# A nanobody against an EthD domain-containing protein

A phenylalanine stands next to an arginine on a helix of the target, an EthD domain-containing protein from Solirubrobacterales, at one side of a site that mixes greasy and charged residues. The binder is a nanobody. Nothing here was made or assayed, so all structures and binding effects are predictions.

Target sequence: MGTRKLYLVFSKPPDRVSDDEYQRWYDVHARENIQSPGFVSARRFAITPSRGDDAPLSHLALYEYEDEQQVWRDDLDRRIGLGMIQLPEWFREITFQSWDCSALSDRIDP

Starting nanobody: QVQLQESGGGLVQPGGSLRLSCAASGSIFEHNLMGWYRQTPGNQRELVATILYTGKTYYADSLKGRFTISRENAENTVYLQMNSLKPEDTAIYYCKYAILRGRYLAYDYWGQGTQVTVSS

A model of the two together, with the target as the first chain:
């Protein structure tokens, strides 16, 4: 794994957007995002609270990438600046929180 | 709520120059994109140039070299220097202001447009 990094994007859709509509849009959105150089994969998860705690954000998009993160950030900036990104009108109502993560270990297998 | 005030349009002879300005006011976000699009009757609005809050610039391929976009972040103002103007540059030029949320455009604001006319 050595050089693998994660970009974690937690989100919550606005109430007026159904889970089905959000999932369909996000599947396309994630697929478009990983077209930038450096990305290895994307996977989406639903978040379920544990031990009765509330989870303020209900969705996770997990992106694996290699190389310096600036590589894909620059490409995303380019696509944004050239008007190549289309977003739904309710995009601005999504709550997002994101984290950049570096590996502290190799992958640990059973 | 962002308001955009455009200026600098007008009538100019072929080969001439104009400088468009657009000042944004209201609920300004530091992480933004500003830019210019243009539209002729019967056609879709087309990208001219955009500039990110970082200073990175992007141009439509056909306009590269003749037009220069710049910005003053302290004044939330974007400029378009248009040189070597041709009759085909005649259009309404619209200022765009867009908020970057995380790494994505979240919300667009558009000016009312300023007319640029290049006639012989």
């Amino acid at each position: 794994m050595g050089t693998r990094k994660l970009y974690l994007v937690f989100s919550k859709p606005p109430d007026r957007v159904s889970d089905d509509e959000y999932q369909r849009w996000y599947d396309v959105h994630a697929r478009e995002n990983i077209q930038s150089p450096g990305f290895v994969s994307a996977r989406r998860f639903a978040i379920t609270p544990s031990r009765g705690d509330d989870a303020p954000l209900s969705h996770l998009a997990l992106y694996e990438y290699e190389d310096e993160q600036q590589v894909w950030r620059d490409d995303l900036d380019r696509r944004i600046g050239l008007g190549m990104i289309q977003l739904p009108e309710w995009f601005r109502e999504i709550t997002f929180q994101s984290w950049d993560c570096s590996a502290l270990s190799d992958r640990i297998d059973p | 709520q962002v308001q955009l005030q455009e200026s600098g349009g007008g009538l100019v002879q072929p080969g001439g120059s104009l400088r468009l300005s657009c000042a944004a006011s209201g609920s300004i976000f530091e992480h933004n994109l500003m830019g210019w699009y243009r539209q002729t009757p019967g056609n879709q609005r087309e990208l001219v140039a955009t500039i990110l809050y970082t200073g990175k610039t992007y141009y439509a391929d056909s306009l590269k070299g003749r037009f220069t976009i710049s910005r003053e972040n302290a004044e939330n103002t974007v400029y378009l220097q248009m040189n070597s103007l041709k009759p085909e540059d005649t259009a309404i030029y619209y200022c765009k202001y867009a908020i970057l949320r995380g790494r994505y455009l979240a919300y667009d604001y558009w000016g009312q447009g300023t007319q640029v006319t290049v006639s012989s």

Numbering is sequential along each chain rather than by an antibody scheme. Mutations are always in the binder, and each mutant is made from and compared with the reference, the best design so far.

At the start, the binder's CDR2 lies along the target's D74 to L82, while CDR3 reaches the target's H29, L76, F91 and R92.

## CDR3 and CDR2 along the target helix

Q: What do G102N and R103G do in CDR3?

A: The pair is expected to enhance affinity and becomes the reference. N102 gains contact with target F96. R103 had a salt bridge to target D77 and a hydrogen bond to the backbone of target R73, but also lay near R73's positive charge. Glycine gives up all of this, so relief of repulsion may contribute.

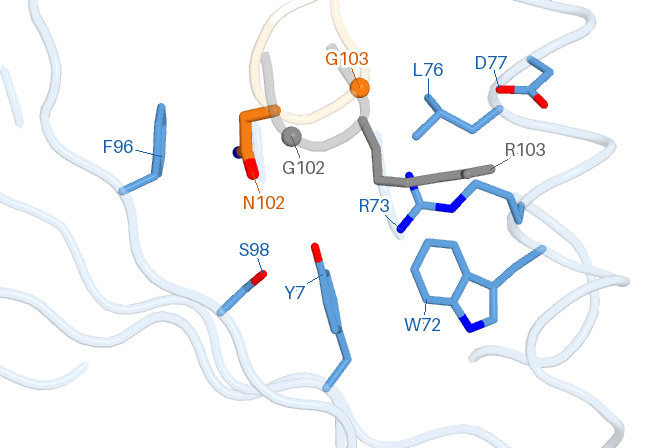
R103G and G102N near target R73, D77 and F96, with old side chains gray, new ones orange and target residues blue. Here and below, any dashes link polar atoms that lie close in one sampled model; the description keeps to bonds found in a majority of the models.

Q: How does the binder respond to F29S in CDR1 and L52F in CDR2?

A: It becomes a better predicted binder, and both mutations are kept. Binder position 29 has no steady contact either way. L52 touched only target D77, whereas F52 also covers I80 and G81. A flat ring plausibly fits well where the target's glycine leaves the helix open.

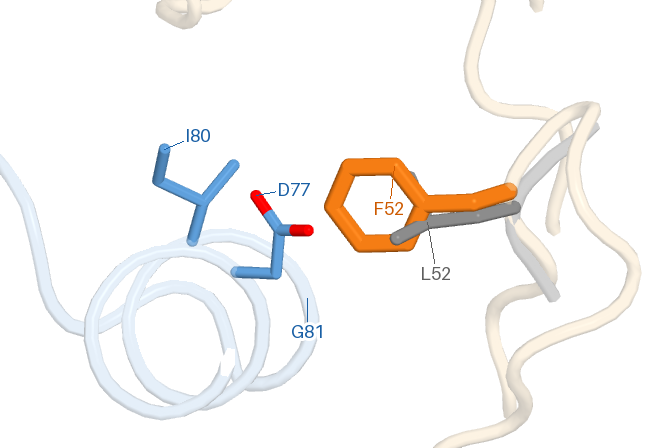
L52F beside target D77, I80 and G81.

Q: What follows from F52W and K56R in CDR2?

A: These are expected to reduce affinity and are dropped. W52 adds a hydrogen bond to the backbone of target D77 but loses G81, suggesting that the larger ring sits differently. R56 keeps lysine's salt bridge to target D74.

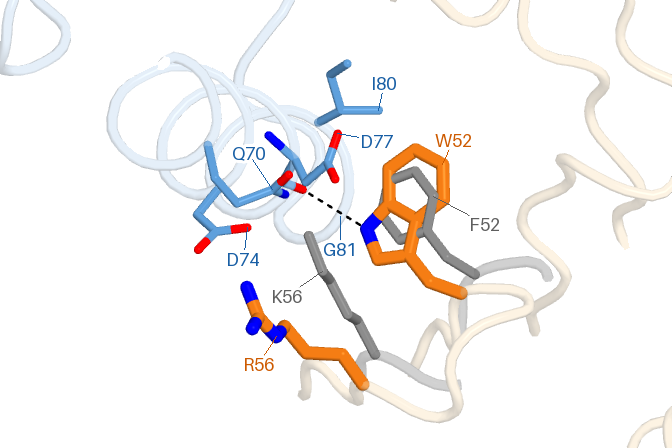
F52W and K56R near target D74, D77, I80 and G81.

Q: How does F52T in CDR2 with Y104F in CDR3 compare?

A: This is a far poorer predicted binder, and it cannot be placed reliably on the target. In the reference, Y104 lies among target H29, L76, I85, L87 and F91 and hydrogen-bonds to target N33. Phenylalanine lacks its hydroxyl, and threonine removes the ring at 52. Either loss could be responsible.

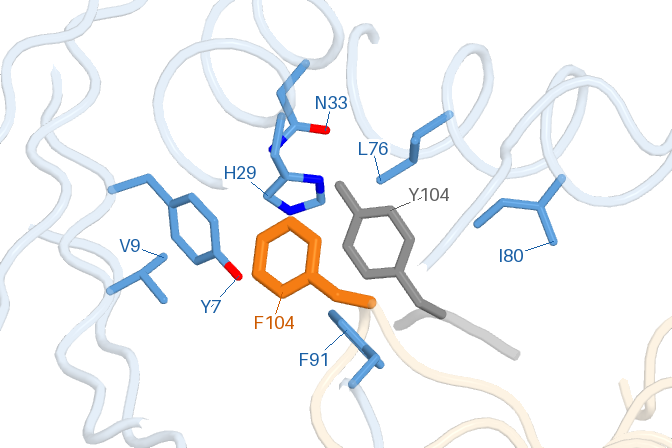
Y104F, laid onto the reference's pose, near target H29, N33, L76 and F91.

Q: What is the effect of Y58L in CDR2 with A106S in CDR3?

A: The mutations are expected to reduce affinity greatly. Y58 spans target D77, R78, G81 and L82, but leucine reaches only R78 and G81. S106 still touches target R92. New contacts from binder K56 apparently do not compensate.

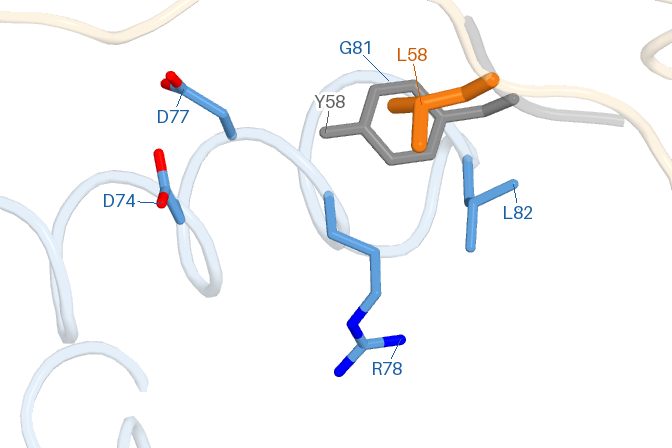
Y58L beside target D77, R78, G81 and L82.

## CDR3 around target F91 and R92

Q: What happens with R101I and L105P in CDR3?

A: The result is a far better predicted binder and the new reference. R101 hydrogen-bonded to the backbone of target R92 and I94, while isoleucine rests against F91, R92 and F96. Nonpolar packing seems to suit this aromatic patch. P105 keeps leucine's contact with target I80 and may stiffen the loop, though the two contributions cannot be separated.

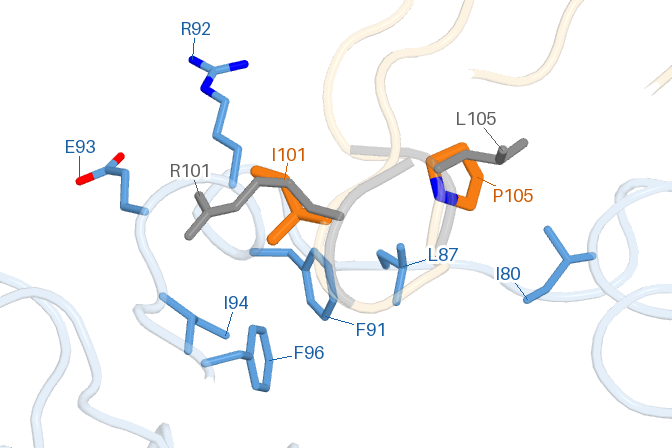
R101I and L105P near target I80, F91, R92 and F96.

Q: Where do F52H and A106T lead?

A: They are expected to reduce affinity sharply. The more polar H52 only grazes target D77, leaving I80 and G81. T106 loses alanine's contact with target F91, and binder I101 parts from R92 and F96. Packing thus suffers in both CDR2 and CDR3.

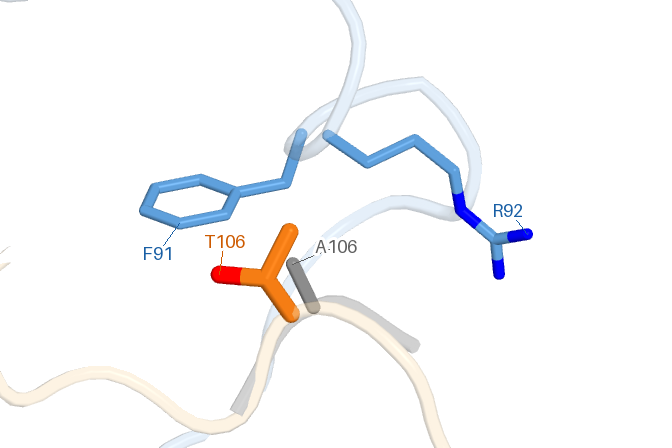
A106T beside target F91 and R92.

Q: What about I101V with Y104M?

A: This mutant is a poorer predicted binder. The shorter V101 retains only target F96. M104 touches target I80 and F91 but loses H29, L76, I85, L87 and the hydrogen bond to target N33. Both side chains remain nonpolar, so shape and reach probably matter too.

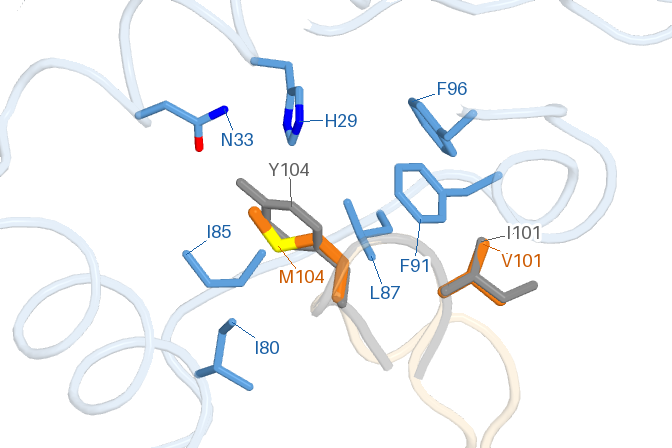
Y104M and I101V near target H29, N33, F91 and F96.

Q: How do L33R in CDR1 and I101R in CDR3 fare?

A: They make a much poorer predicted binder. Where leucine made little contact, binder R33 hydrogen-bonds to the backbone of target I80. However, R101 only brushes target F91, R92 and I94, and binder Y58 and Y104 lose contact with G81 and L76, respectively. The lost packing probably outweighs the polar gain.

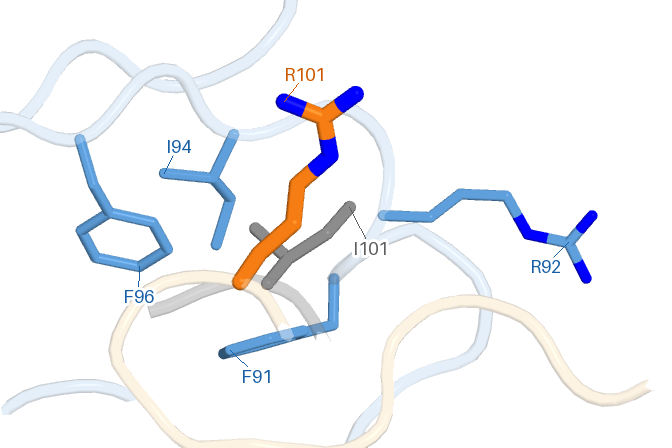
I101R near target F91, R92, I94 and F96.

## The flanks at target D74 and R92

Q: What comes of K56N in CDR2 and Y107Q in CDR3?

A: Predicted affinity is essentially unchanged, and the reference stays. N56 gives up the salt bridges to target D74 and D77, while Q107 touches target R92 as tyrosine did. Unless the effects cancel, neither those bridges nor the ring seems essential.

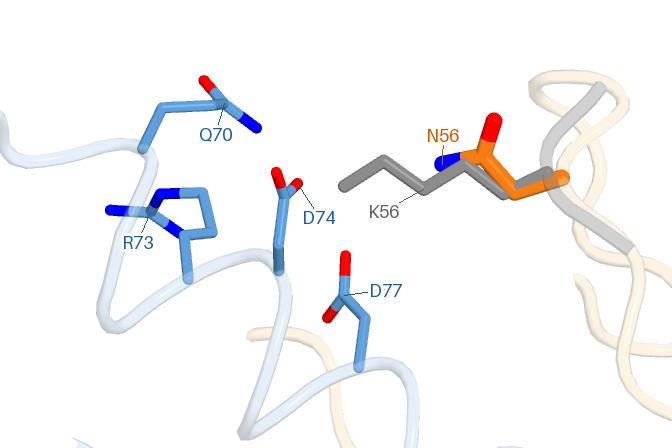
K56N near target D74 and D77.

Q: What do A106M and Y107W do in CDR3?

A: They are expected to reduce affinity. The larger side chains find no new partners: M106 still meets target F91 and R92, and W107 meets R92. Meanwhile binder I101 loses R92 and F96, and N102 loses F96, as though the bulk displaces the loop.

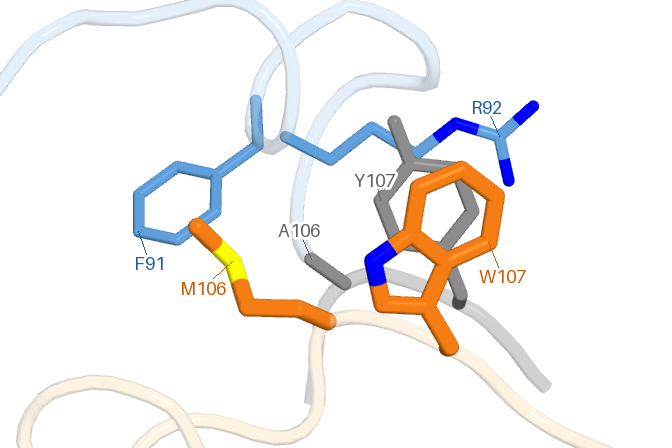
A106M and Y107W beside target F91 and R92.

## The helix face and the length of CDR3

Q: How does the binder take Y58G with G103L?

A: It becomes a poorer predicted binder. G58 keeps only a faint touch on target L82, abandoning the stretch that tyrosine covered. L103 gains target W72 and R73, but the trade appears unfavorable overall.

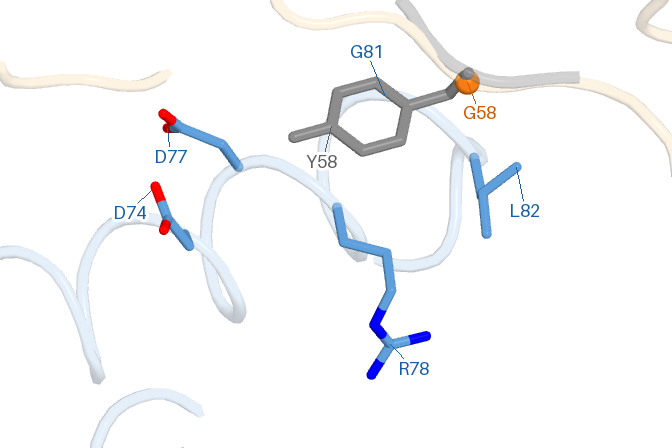
Y58G beside target D77, R78, G81 and L82.

Q: What results from G103V and Y104D?

A: A large reduction in affinity is expected. V103 merely skims the target. D104 hydrogen-bonds to target H29 and touches L87 and F91, but loses N33, L76, I80 and I85. A short, charged side chain is probably ill suited to this largely nonpolar pocket. Binder K56 also loses both salt bridges.

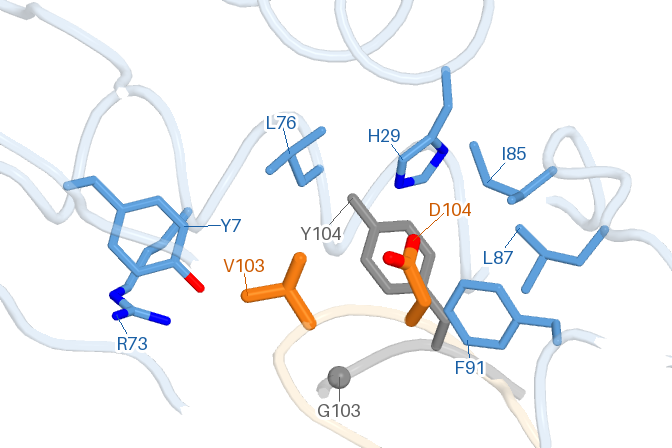
Y104D and G103V near target H29, L76, L87 and F91.

Q: What is the outcome of L33N with A106Q?

A: The mutant is a far poorer predicted binder. Binder N33 loses leucine's light contact with target I80 and G81. Q106 adds a hydrogen bond to the backbone of target R92, yet binder I101 leaves R92 and F96, as it did with threonine or methionine at 106.

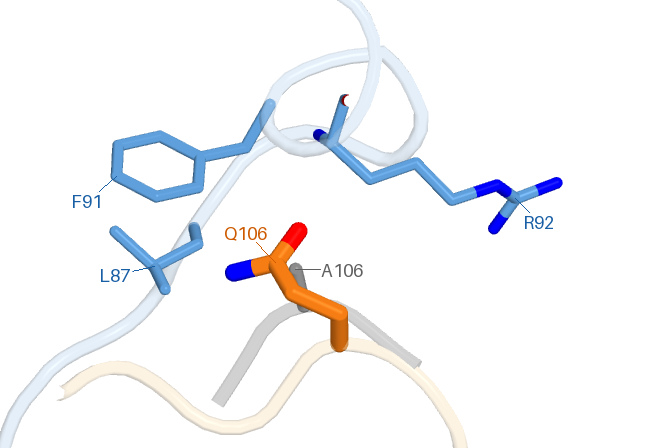
A106Q near target L87, F91 and R92.

Q: How does Y58L behave alongside G103A?

A: The combination is expected to reduce affinity. L58 holds target R78, G81 and L82 but misses D77, and A103, like glycine, hardly reaches target I80. The contacts change little and explain the result only in part, although both mutants carrying Y58L lose ground.

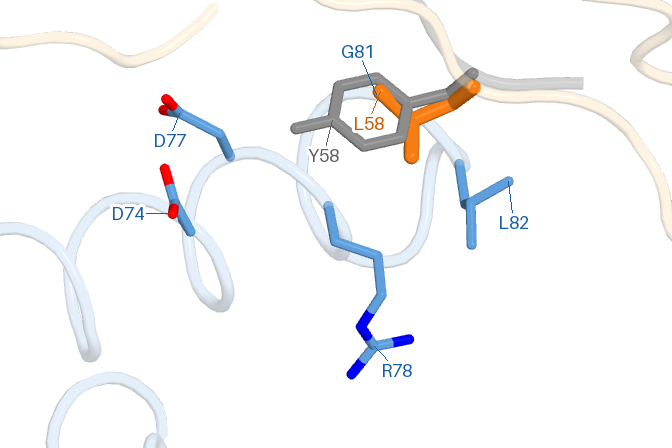
Y58L against target D77, R78, G81 and L82.

Q: What do L33I and I101P produce?

A: They produce a much poorer predicted binder. Binder I33 is as marginal a contact as leucine, but P101 has no lasting contact at all. Binder Y104 also loses target I80, and A106 loses F91, suggesting that proline here reshapes the loop.

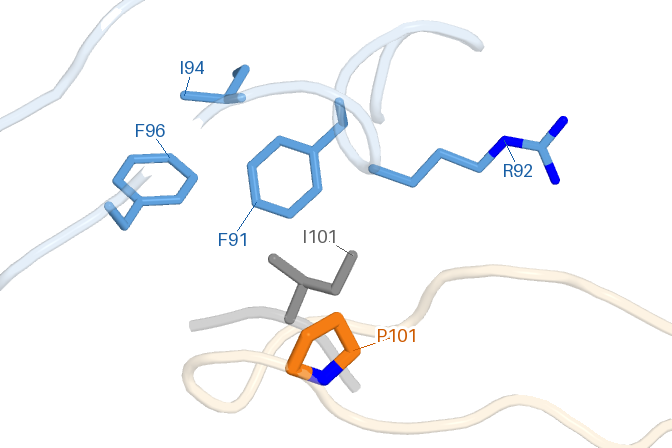
I101P near target F91, R92, I94 and F96.

Q: What happens with N102D and G103F?

A: These mutations are expected to reduce affinity despite new contacts. D102 trades target F96 for hydrogen bonds to Y7 and S98, and F103 lies against target Y7, W72, R73 and L76. Binder I101 loses R92 and F96, which may cost more than these additions bring.

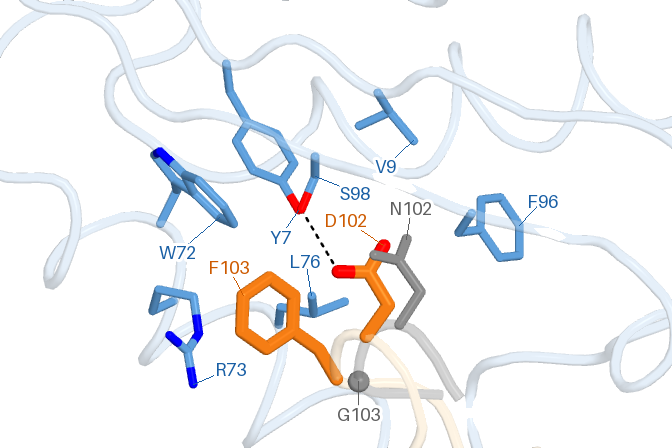
N102D and G103F near target Y7, W72, R73, F96 and S98.

## The whole interface

The best design carries F29S, L52F, R101I, G102N, R103G and L105P. It is a far better predicted binder than the start, with a confidently modelled interface.

Final nanobody: QVQLQESGGGLVQPGGSLRLSCAASGSISEHNLMGWYRQTPGNQRELVATIFYTGKTYYADSLKGRFTISRENAENTVYLQMNSLKPEDTAIYYCKYAILINGYPAYDYWGQGTQVTVSS

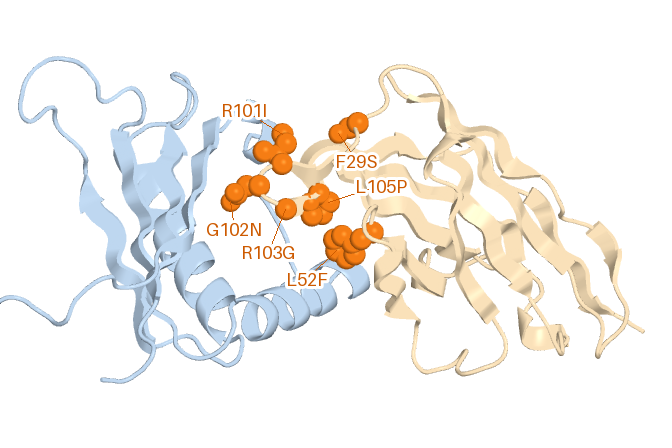
The final complex, with the target pale blue, the binder pale orange and side chains that differ from the start as orange spheres.

Because mutations came in pairs, preferences at single positions are inferences. Along the target helix from D77 to L82, the predictions favor phenylalanine at binder position 52 and tyrosine at 58, supported by L47 on target L82 and T50's hydrogen bond to the G81 backbone.

In CDR3, they favor Y104, whose ring occupies the pocket beside target F91 while it hydrogen-bonds to target N33, and I101 against target F91, R92 and F96. Around these they favor N102, G103, P105 and a small A106. Binder positions 56 and 107 look more tolerant, at least of asparagine and glutamine.

The predictions argue against replacing the rings at 52, 58 and 104, putting arginine or proline at 101, or enlarging 103 and 106. Extra hydrogen bonds do not appear to repay lost nonpolar packing.